# Reading a Nanobody Interface on a Lipoate–Protein Ligase, Change by Change

The target is a lipoate–protein ligase from the TACK group of archaea, possibly a single domain of it.

Target sequence: MKVIRSKAGKTLEIRLELDGNLIKEVEISGDFMVFPSDAIEELERKLKGRALGEHEGVVREVLRKAELVGITEDDIIDAIWDVAGS

Starting nanobody, the first reference: QVQLVESGGGLVQAGDSLRLSCAASGRTDSISYMGWFRQAPGKERERVASIQWSGGIADYADSVKGRFTISRDNAKRTLYLQMNTLKPEDTAVYYCAAIDEDVQLYWGQGTQVTVSS

All structures and outcomes here are computed from modelled interfaces; none is measured by experiment.

## V103A

V103 sits in CDR3 of the binder, and this mutant trims it to alanine, a smaller nonpolar residue. Does the interface need the extra size?

Result: the mutant is a poorer predicted binder, so V103 stays in the reference. In the reference, V103 rests against N21, in a loop of the target. With A103 the model gives no dependable placement. Alanine offers less surface, but the contacts can't show whether that is the reason.

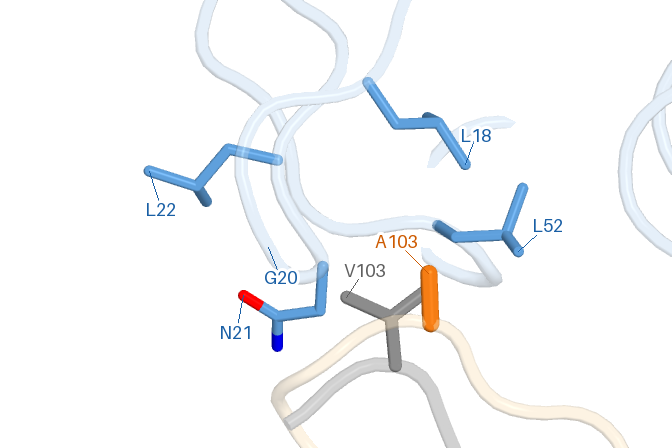
The V103A change, with the old side chain in gray, the new one in orange and the target's L18, G20, N21, L22 and L52 in blue. Here and below, any dashes link polar atoms that lie close in one sampled model; a bond that most other predictions lack is treated as absent in the text.

## S50G + I99V + D100S

Three changes arrive together: S50G in CDR2, and I99V and D100S in CDR3. Each new side chain is smaller than the old one. What happens to the fit?

Result: the mutant ranks far worse, and the reference is kept. S50 hydrogen-bonds to the target's E56, and I99 lies against the target's L52; D100 has no steady partner. None of these positions is placed with confidence in the mutant. Glycine has no side chain to replace serine's hydroxyl, which may contribute, but the three changes can't be separated.

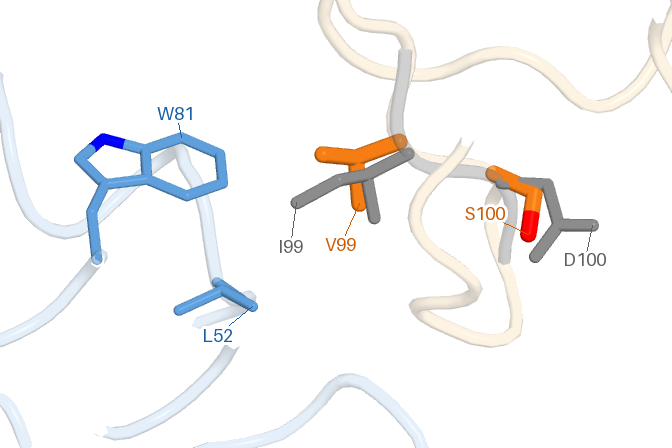
The I99V and D100S changes, laid onto the earlier design's pose, with the target's L52 and W81.

## Y33H + Q52H + V103T

This mutant puts histidine at 33 in CDR1 and at 52 in CDR2, and threonine at 103 in CDR3. Can these more compact polar groups serve the same surface?

Result: the combination is predicted to be strongly damaging, and the reference does not move. Y33 touches the target's G53, E56 and W81 and hydrogen-bonds to E56. The side chain of Q52 hydrogen-bonds to the backbone of G53, and V103 meets N21. The mutant has no reliable pose in which to look for these contacts. Histidine is a smaller aromatic than tyrosine and may cover W81 less well, though no single change can be blamed.

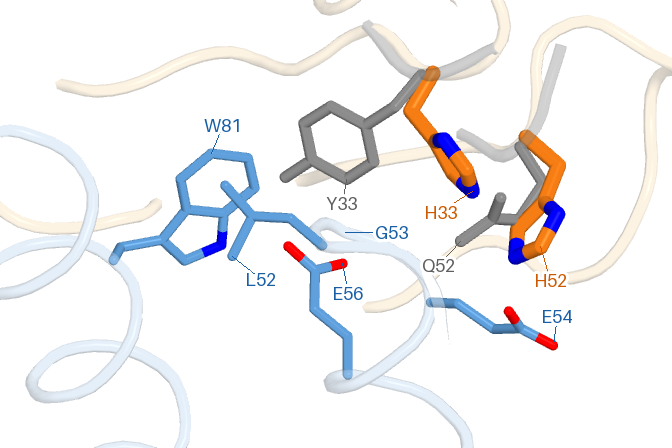
The Y33H and Q52H changes, laid onto the earlier design's pose, with the target's L52, G53, E54, E56 and W81.

## L105I

Leucine and isoleucine have the same atoms, arranged differently. L105, near the end of CDR3, makes only slight contact with the target's W81. Does the shape matter here?

Result: a large predicted loss, so L105 remains. The model can't place I105 confidently. Isoleucine branches closer to the backbone, which may suit this spot poorly, but so slight a contact does not explain so large a drop.

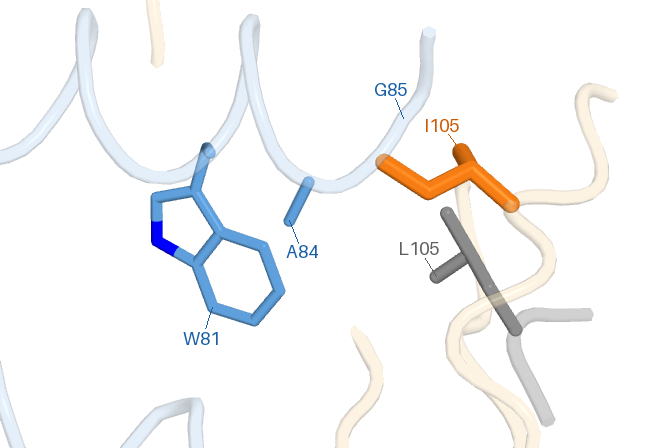
The L105I change, with the target's W81, A84 and G85.

## Y33M

Here the change at CDR1 position 33 stands alone: tyrosine becomes methionine, which is nonpolar and flexible. Is greasy bulk enough?

Result: the mutant ranks far worse, and Y33 is retained. Tyrosine combines an aromatic ring against W81 with a hydrogen bond to the target's E56. Methionine has neither the ring nor the hydroxyl, a likely reason for the loss, although its own pose is too uncertain to inspect.

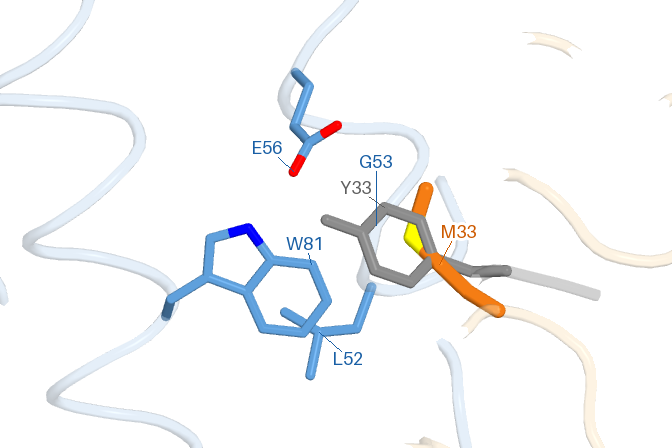
The Y33M change, with the target's L52, G53, E56 and W81.

## I99Y + D100L + E101S

Three neighbors in CDR3 change at once: I99 becomes a larger aromatic, while D100 and E101 give up their negative charges. How does the loop take it?

Result: this is a much poorer predicted binder, and the reference carries on unchanged. Only I99 has a clear partner beforehand, the target's L52; D100 and E101 have no steady contact. None of the new residues is placed reliably. Tyrosine may be too large or too polar for the site beside L52, but the other two changes could matter just as much.

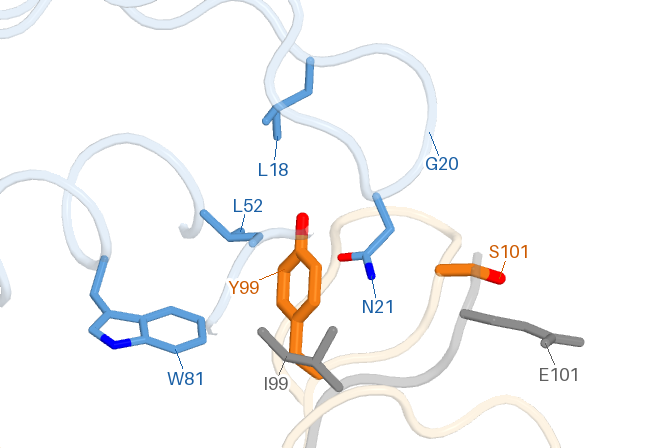
The I99Y and E101S changes, with the target's L18, G20, N21, L52 and W81.

## I99Y + E101L + L105V

Tyrosine is at 99 again, now with leucine at 101 and valine at 105, all in CDR3. Does this different company alter the picture?

Result: the mutant is predicted to be highly damaging, so all three original residues stay. I99 meets the target's L52, L105 lightly touches W81, and E101 has no steady contact. The mutant again lacks a trustworthy pose. Valine is smaller than leucine and may reach W81 less well, but the mixture does not isolate that effect.

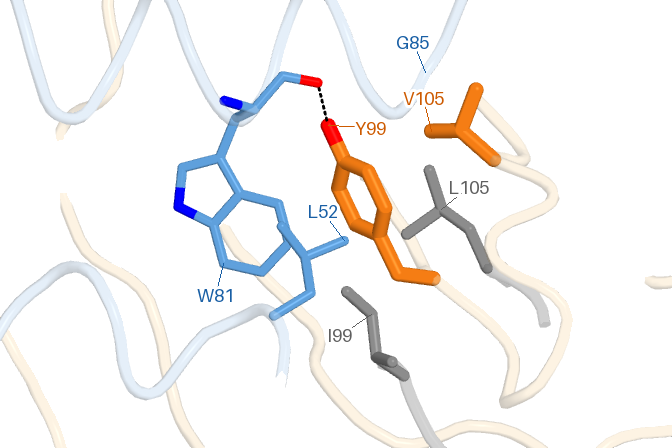
The I99Y and L105V changes, with the target's L52, W81 and G85.

## Y33W + E101D + V103A

This mutant exchanges one aromatic for a larger one at 33, shortens the acid at 101, and brings alanine to 103. What does the trio do?

Result: it is a better predicted binder and becomes the reference, carrying W33, D101 and A103 forward. W33 keeps every contact Y33 had: the target's G53, E56 and W81, with the hydrogen bond to E56. The backbone of D101 gains a hydrogen bond with the backbone of N21, and A103 still touches N21. Elsewhere, Q52 shifts from the backbone of G53 to E54, and F37 loses W81. The larger aromatic surface of tryptophan may help, but the gain belongs to the set. V103A alone ranks worse in the starting design.

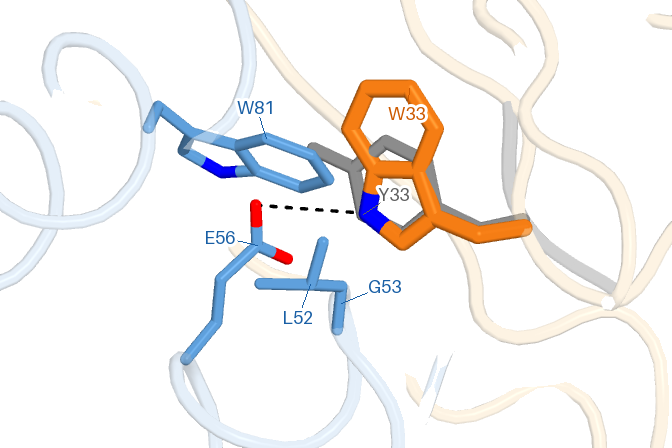
The Y33W change, with the target's L52, G53, E56 and W81.

## I99L

In the new reference, I99 in CDR3 reaches both L52 and W81 of the target. Leucine is the same size but branches farther along the chain. Is the exchange neutral?

Result: a predicted gain, so L99 joins the reference. L99 meets the same two residues, L52 and W81, so the list of contacts does not explain the improvement. A better fit of leucine's shape between these nonpolar partners is a reasonable inference.

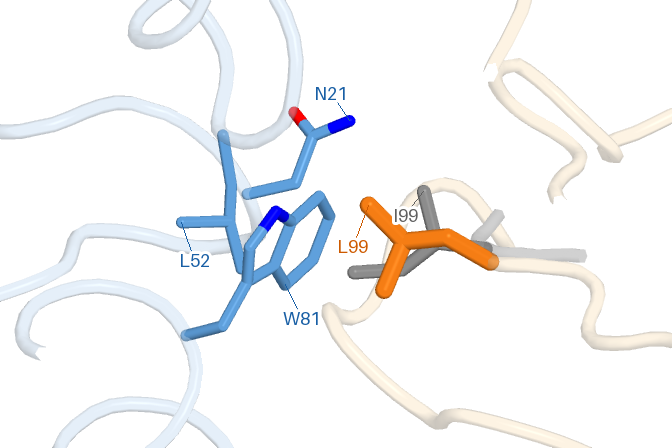
The I99L change, with the target's N21, L52 and W81.

## S32T + A58T + D102N

These changes lie in three loops: S32T in CDR1, A58T in CDR2 and D102N in CDR3. The last swaps a charged side chain for a neutral one. Can such lightly engaged positions matter?

Result: the mutant ranks better, and T32, T58 and N102 are carried forward. Their own contacts hardly change: T32 still grazes the target's N21, T58 has no steady partner, and N102 adds a light touch on N21 to the one on G20. The clearer differences are elsewhere. F37 regains W81, and R47 gains contact and a salt bridge with E56. An indirect effect is possible, but its source among the three is unknown.

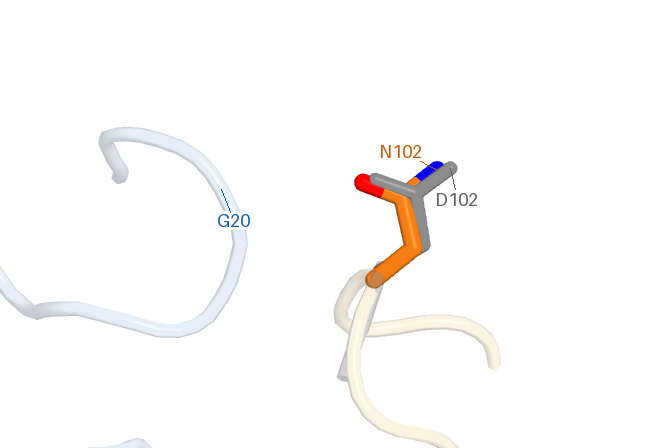
The D102N change, with the target's G20.

## W33Y + D101E + N102G

Now W33 and D101 return to the starting residues, tyrosine and glutamate, while N102 becomes glycine. Does the reference depend on what it has collected?

Result: the mutant is a poorer predicted binder, and W33, D101 and N102 remain. Y33 retains the contacts with the target's G53, E56 and W81 and the hydrogen bond to E56. The backbone of E101 even gains a hydrogen bond to N21. Against that, G102 loses its touch on G20, and R47 loses its salt bridge with D78. The lost charge pairing may weigh in, but the three changes share the result.

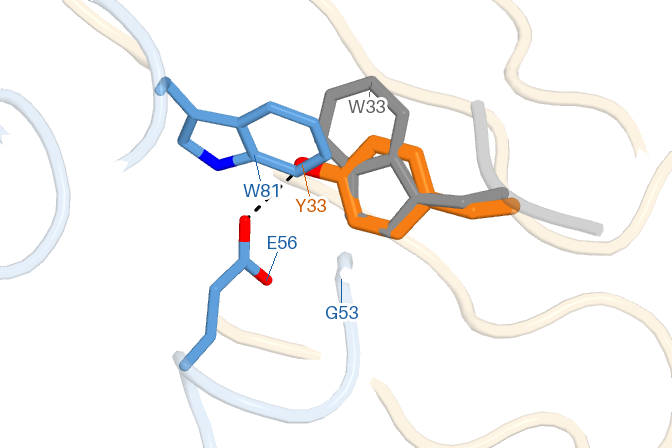
The W33Y change, with the target's G53, E56 and W81.

## T32S + D59S + L105G

This mutant trims three loops: T32S in CDR1, D59S in CDR2 and L105G in CDR3. Which contacts are at stake?

Result: a large predicted loss, leaving the reference as it is. D59 forms a salt bridge with the target's R60, despite lying near the acidic E56 and D74. L105 now rests against W81, while T32 only grazes N21. The mutant's pose is not dependable. Serine cannot supply aspartate's charge, and glycine has no side chain to cover W81; either could contribute.

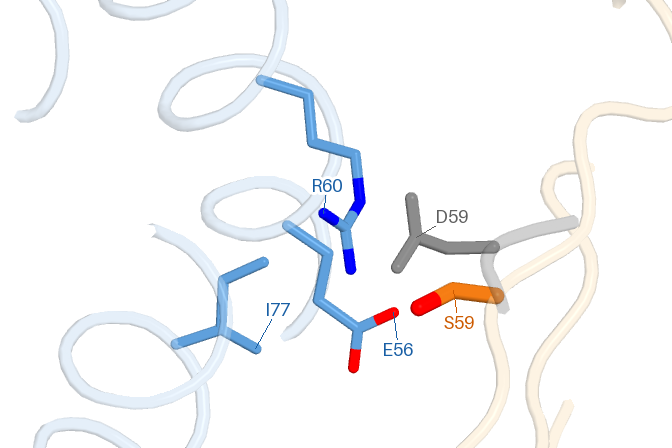
The D59S change, with the target's E56, R60 and I77.

## S50L

S50, in CDR2, is changed alone, from small and polar to larger and nonpolar. Would more greasy surface pay off here?

Result: the change is predicted to be severely damaging, so S50 stays. Serine hydrogen-bonds to the target's E56. Leucine's side chain cannot hydrogen-bond and is bulkier, so it probably leaves E56 unsatisfied, though the model offers no firm pose to confirm this.

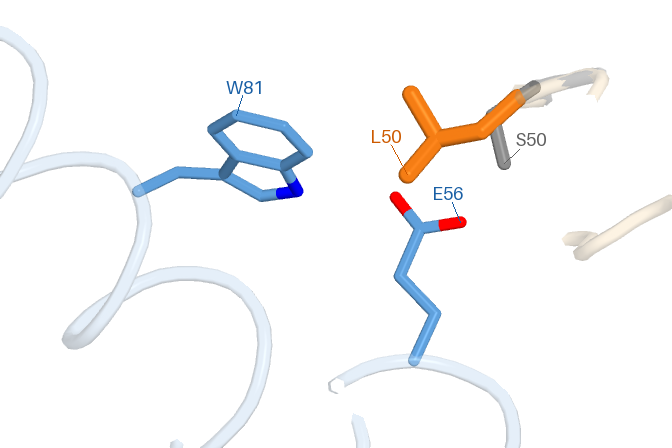
The S50L change, laid onto the earlier design's pose, with the target's E56 and W81.

## D59S + L99F + D100S

Two acids become serine, at 59 in CDR2 and 100 in CDR3, while L99 becomes phenylalanine. Can a larger aromatic make up for lost charge?

Result: the mutant ranks worse, and the reference holds. F99 keeps the target's L52 and W81 and adds N21. S59 still touches E56 but loses the salt bridge with R60, which D62 picks up instead. R47 loses its contact and salt bridge with E56. Weaker charge pairing is a plausible reason, but the changes are not separated.

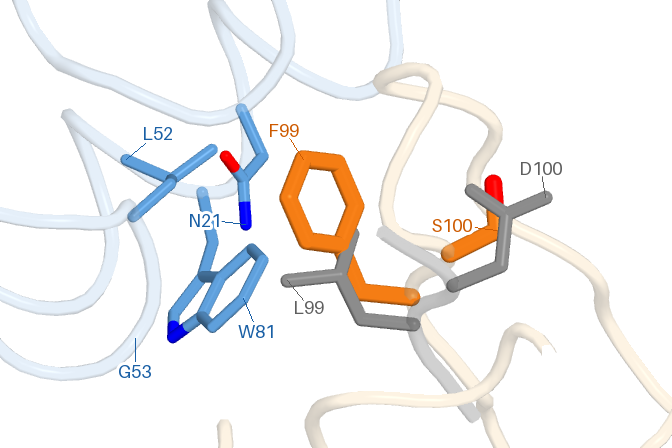
The L99F and D100S changes, with the target's N21, L52, G53 and W81.

## L99F

Here phenylalanine at 99 is tested without any partner changes. What does the ring do by itself?

Result: this is a far poorer predicted binder, and L99 is kept. F99 again touches the target's N21, L52 and W81, one more residue than leucine does. Yet F37 loses W81, and R47 loses its contact and salt bridge with E56. The larger ring may disturb these neighbors, so the added contact does not compensate.

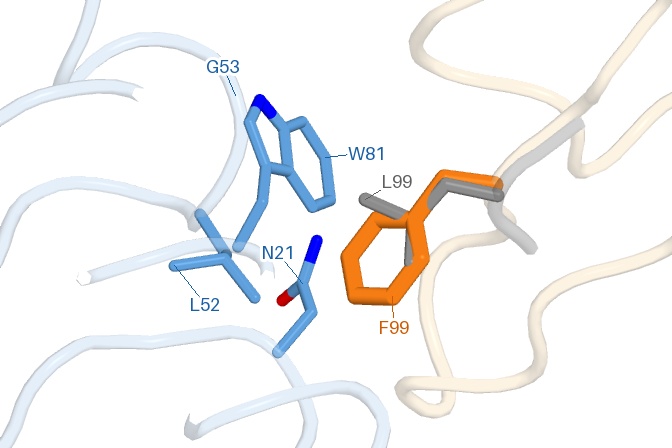
The L99F change, with the target's N21, L52, G53 and W81.

## W33M + S50Y + D100L

Methionine comes to 33 in CDR1, tyrosine to 50 in CDR2 and leucine to 100 in CDR3. Can this new mix hold the surface?

Result: the mutant ranks far worse, and the reference is unchanged. W33 and S50 both hydrogen-bond to the target's E56, and W33 also covers G53 and W81; D100 only grazes N21. No convincing pose emerges for the mutant. Methionine lacks an aromatic ring and tyrosine is much larger than serine, so either may hurt, but their shares are unknown.

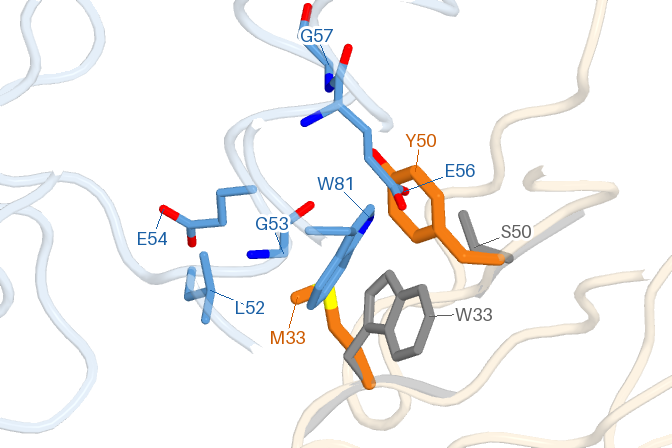
The W33M and S50Y changes, laid onto the earlier design's pose, with the target's L52, G53, E54, E56, G57 and W81.

## The final design

The last reference is the best design overall and ranks far better than the start. It carries S32T, Y33W, A58T, I99L, E101D, D102N and V103A.

Final nanobody: QVQLVESGGGLVQAGDSLRLSCAASGRTDSITWMGWFRQAPGKERERVASIQWSGGITDYADSVKGRFTISRDNAKRTLYLQMNTLKPEDTAVYYCAALDDNAQLYWGQGTQVTVSS

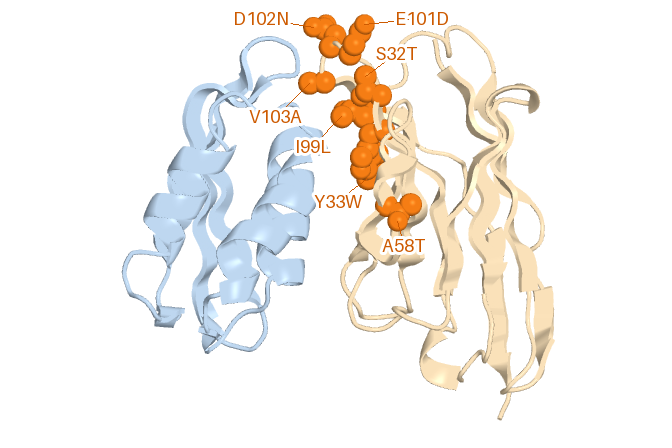
The whole final complex, with the target in pale blue, the binder in pale orange and the side chains that differ from the start as orange spheres.

## What this target wants from a binder

The predictions favor a nonpolar, aromatic center built around the target's W81. Position 33 wants a large aromatic that can also hydrogen-bond to E56. Tryptophan sits in the best design and tyrosine keeps the same contacts, while methionine alone is strongly damaging and histidine appears only in a losing mixture.

Position 99 favors leucine, against L52 and W81. Phenylalanine alone is far worse despite touching more, and valine and tyrosine fail only in company. Position 105 also favors leucine: isoleucine alone is far worse, and valine and glycine occur in losing mixtures.

Position 50 wants a small polar residue facing E56. Leucine alone is far worse; glycine and tyrosine do no better in mixtures, so both losing the hydroxyl and adding bulk look risky.

Around this center, charges should match. R47 suits the target's acidic E56, D74 and D78, while D59 suits R60 and E44 suits R5. Replacing D59 with serine appears only in losing sets, so its own cost remains uncertain.

Near N21, the lessons are looser. D101, N102 and A103 belong to the best design, but each arrives in a group, and V103A alone is unfavorable at the start. The predictions favor judging these residues together, and checking that a new contact does not cost R47 or F37 theirs.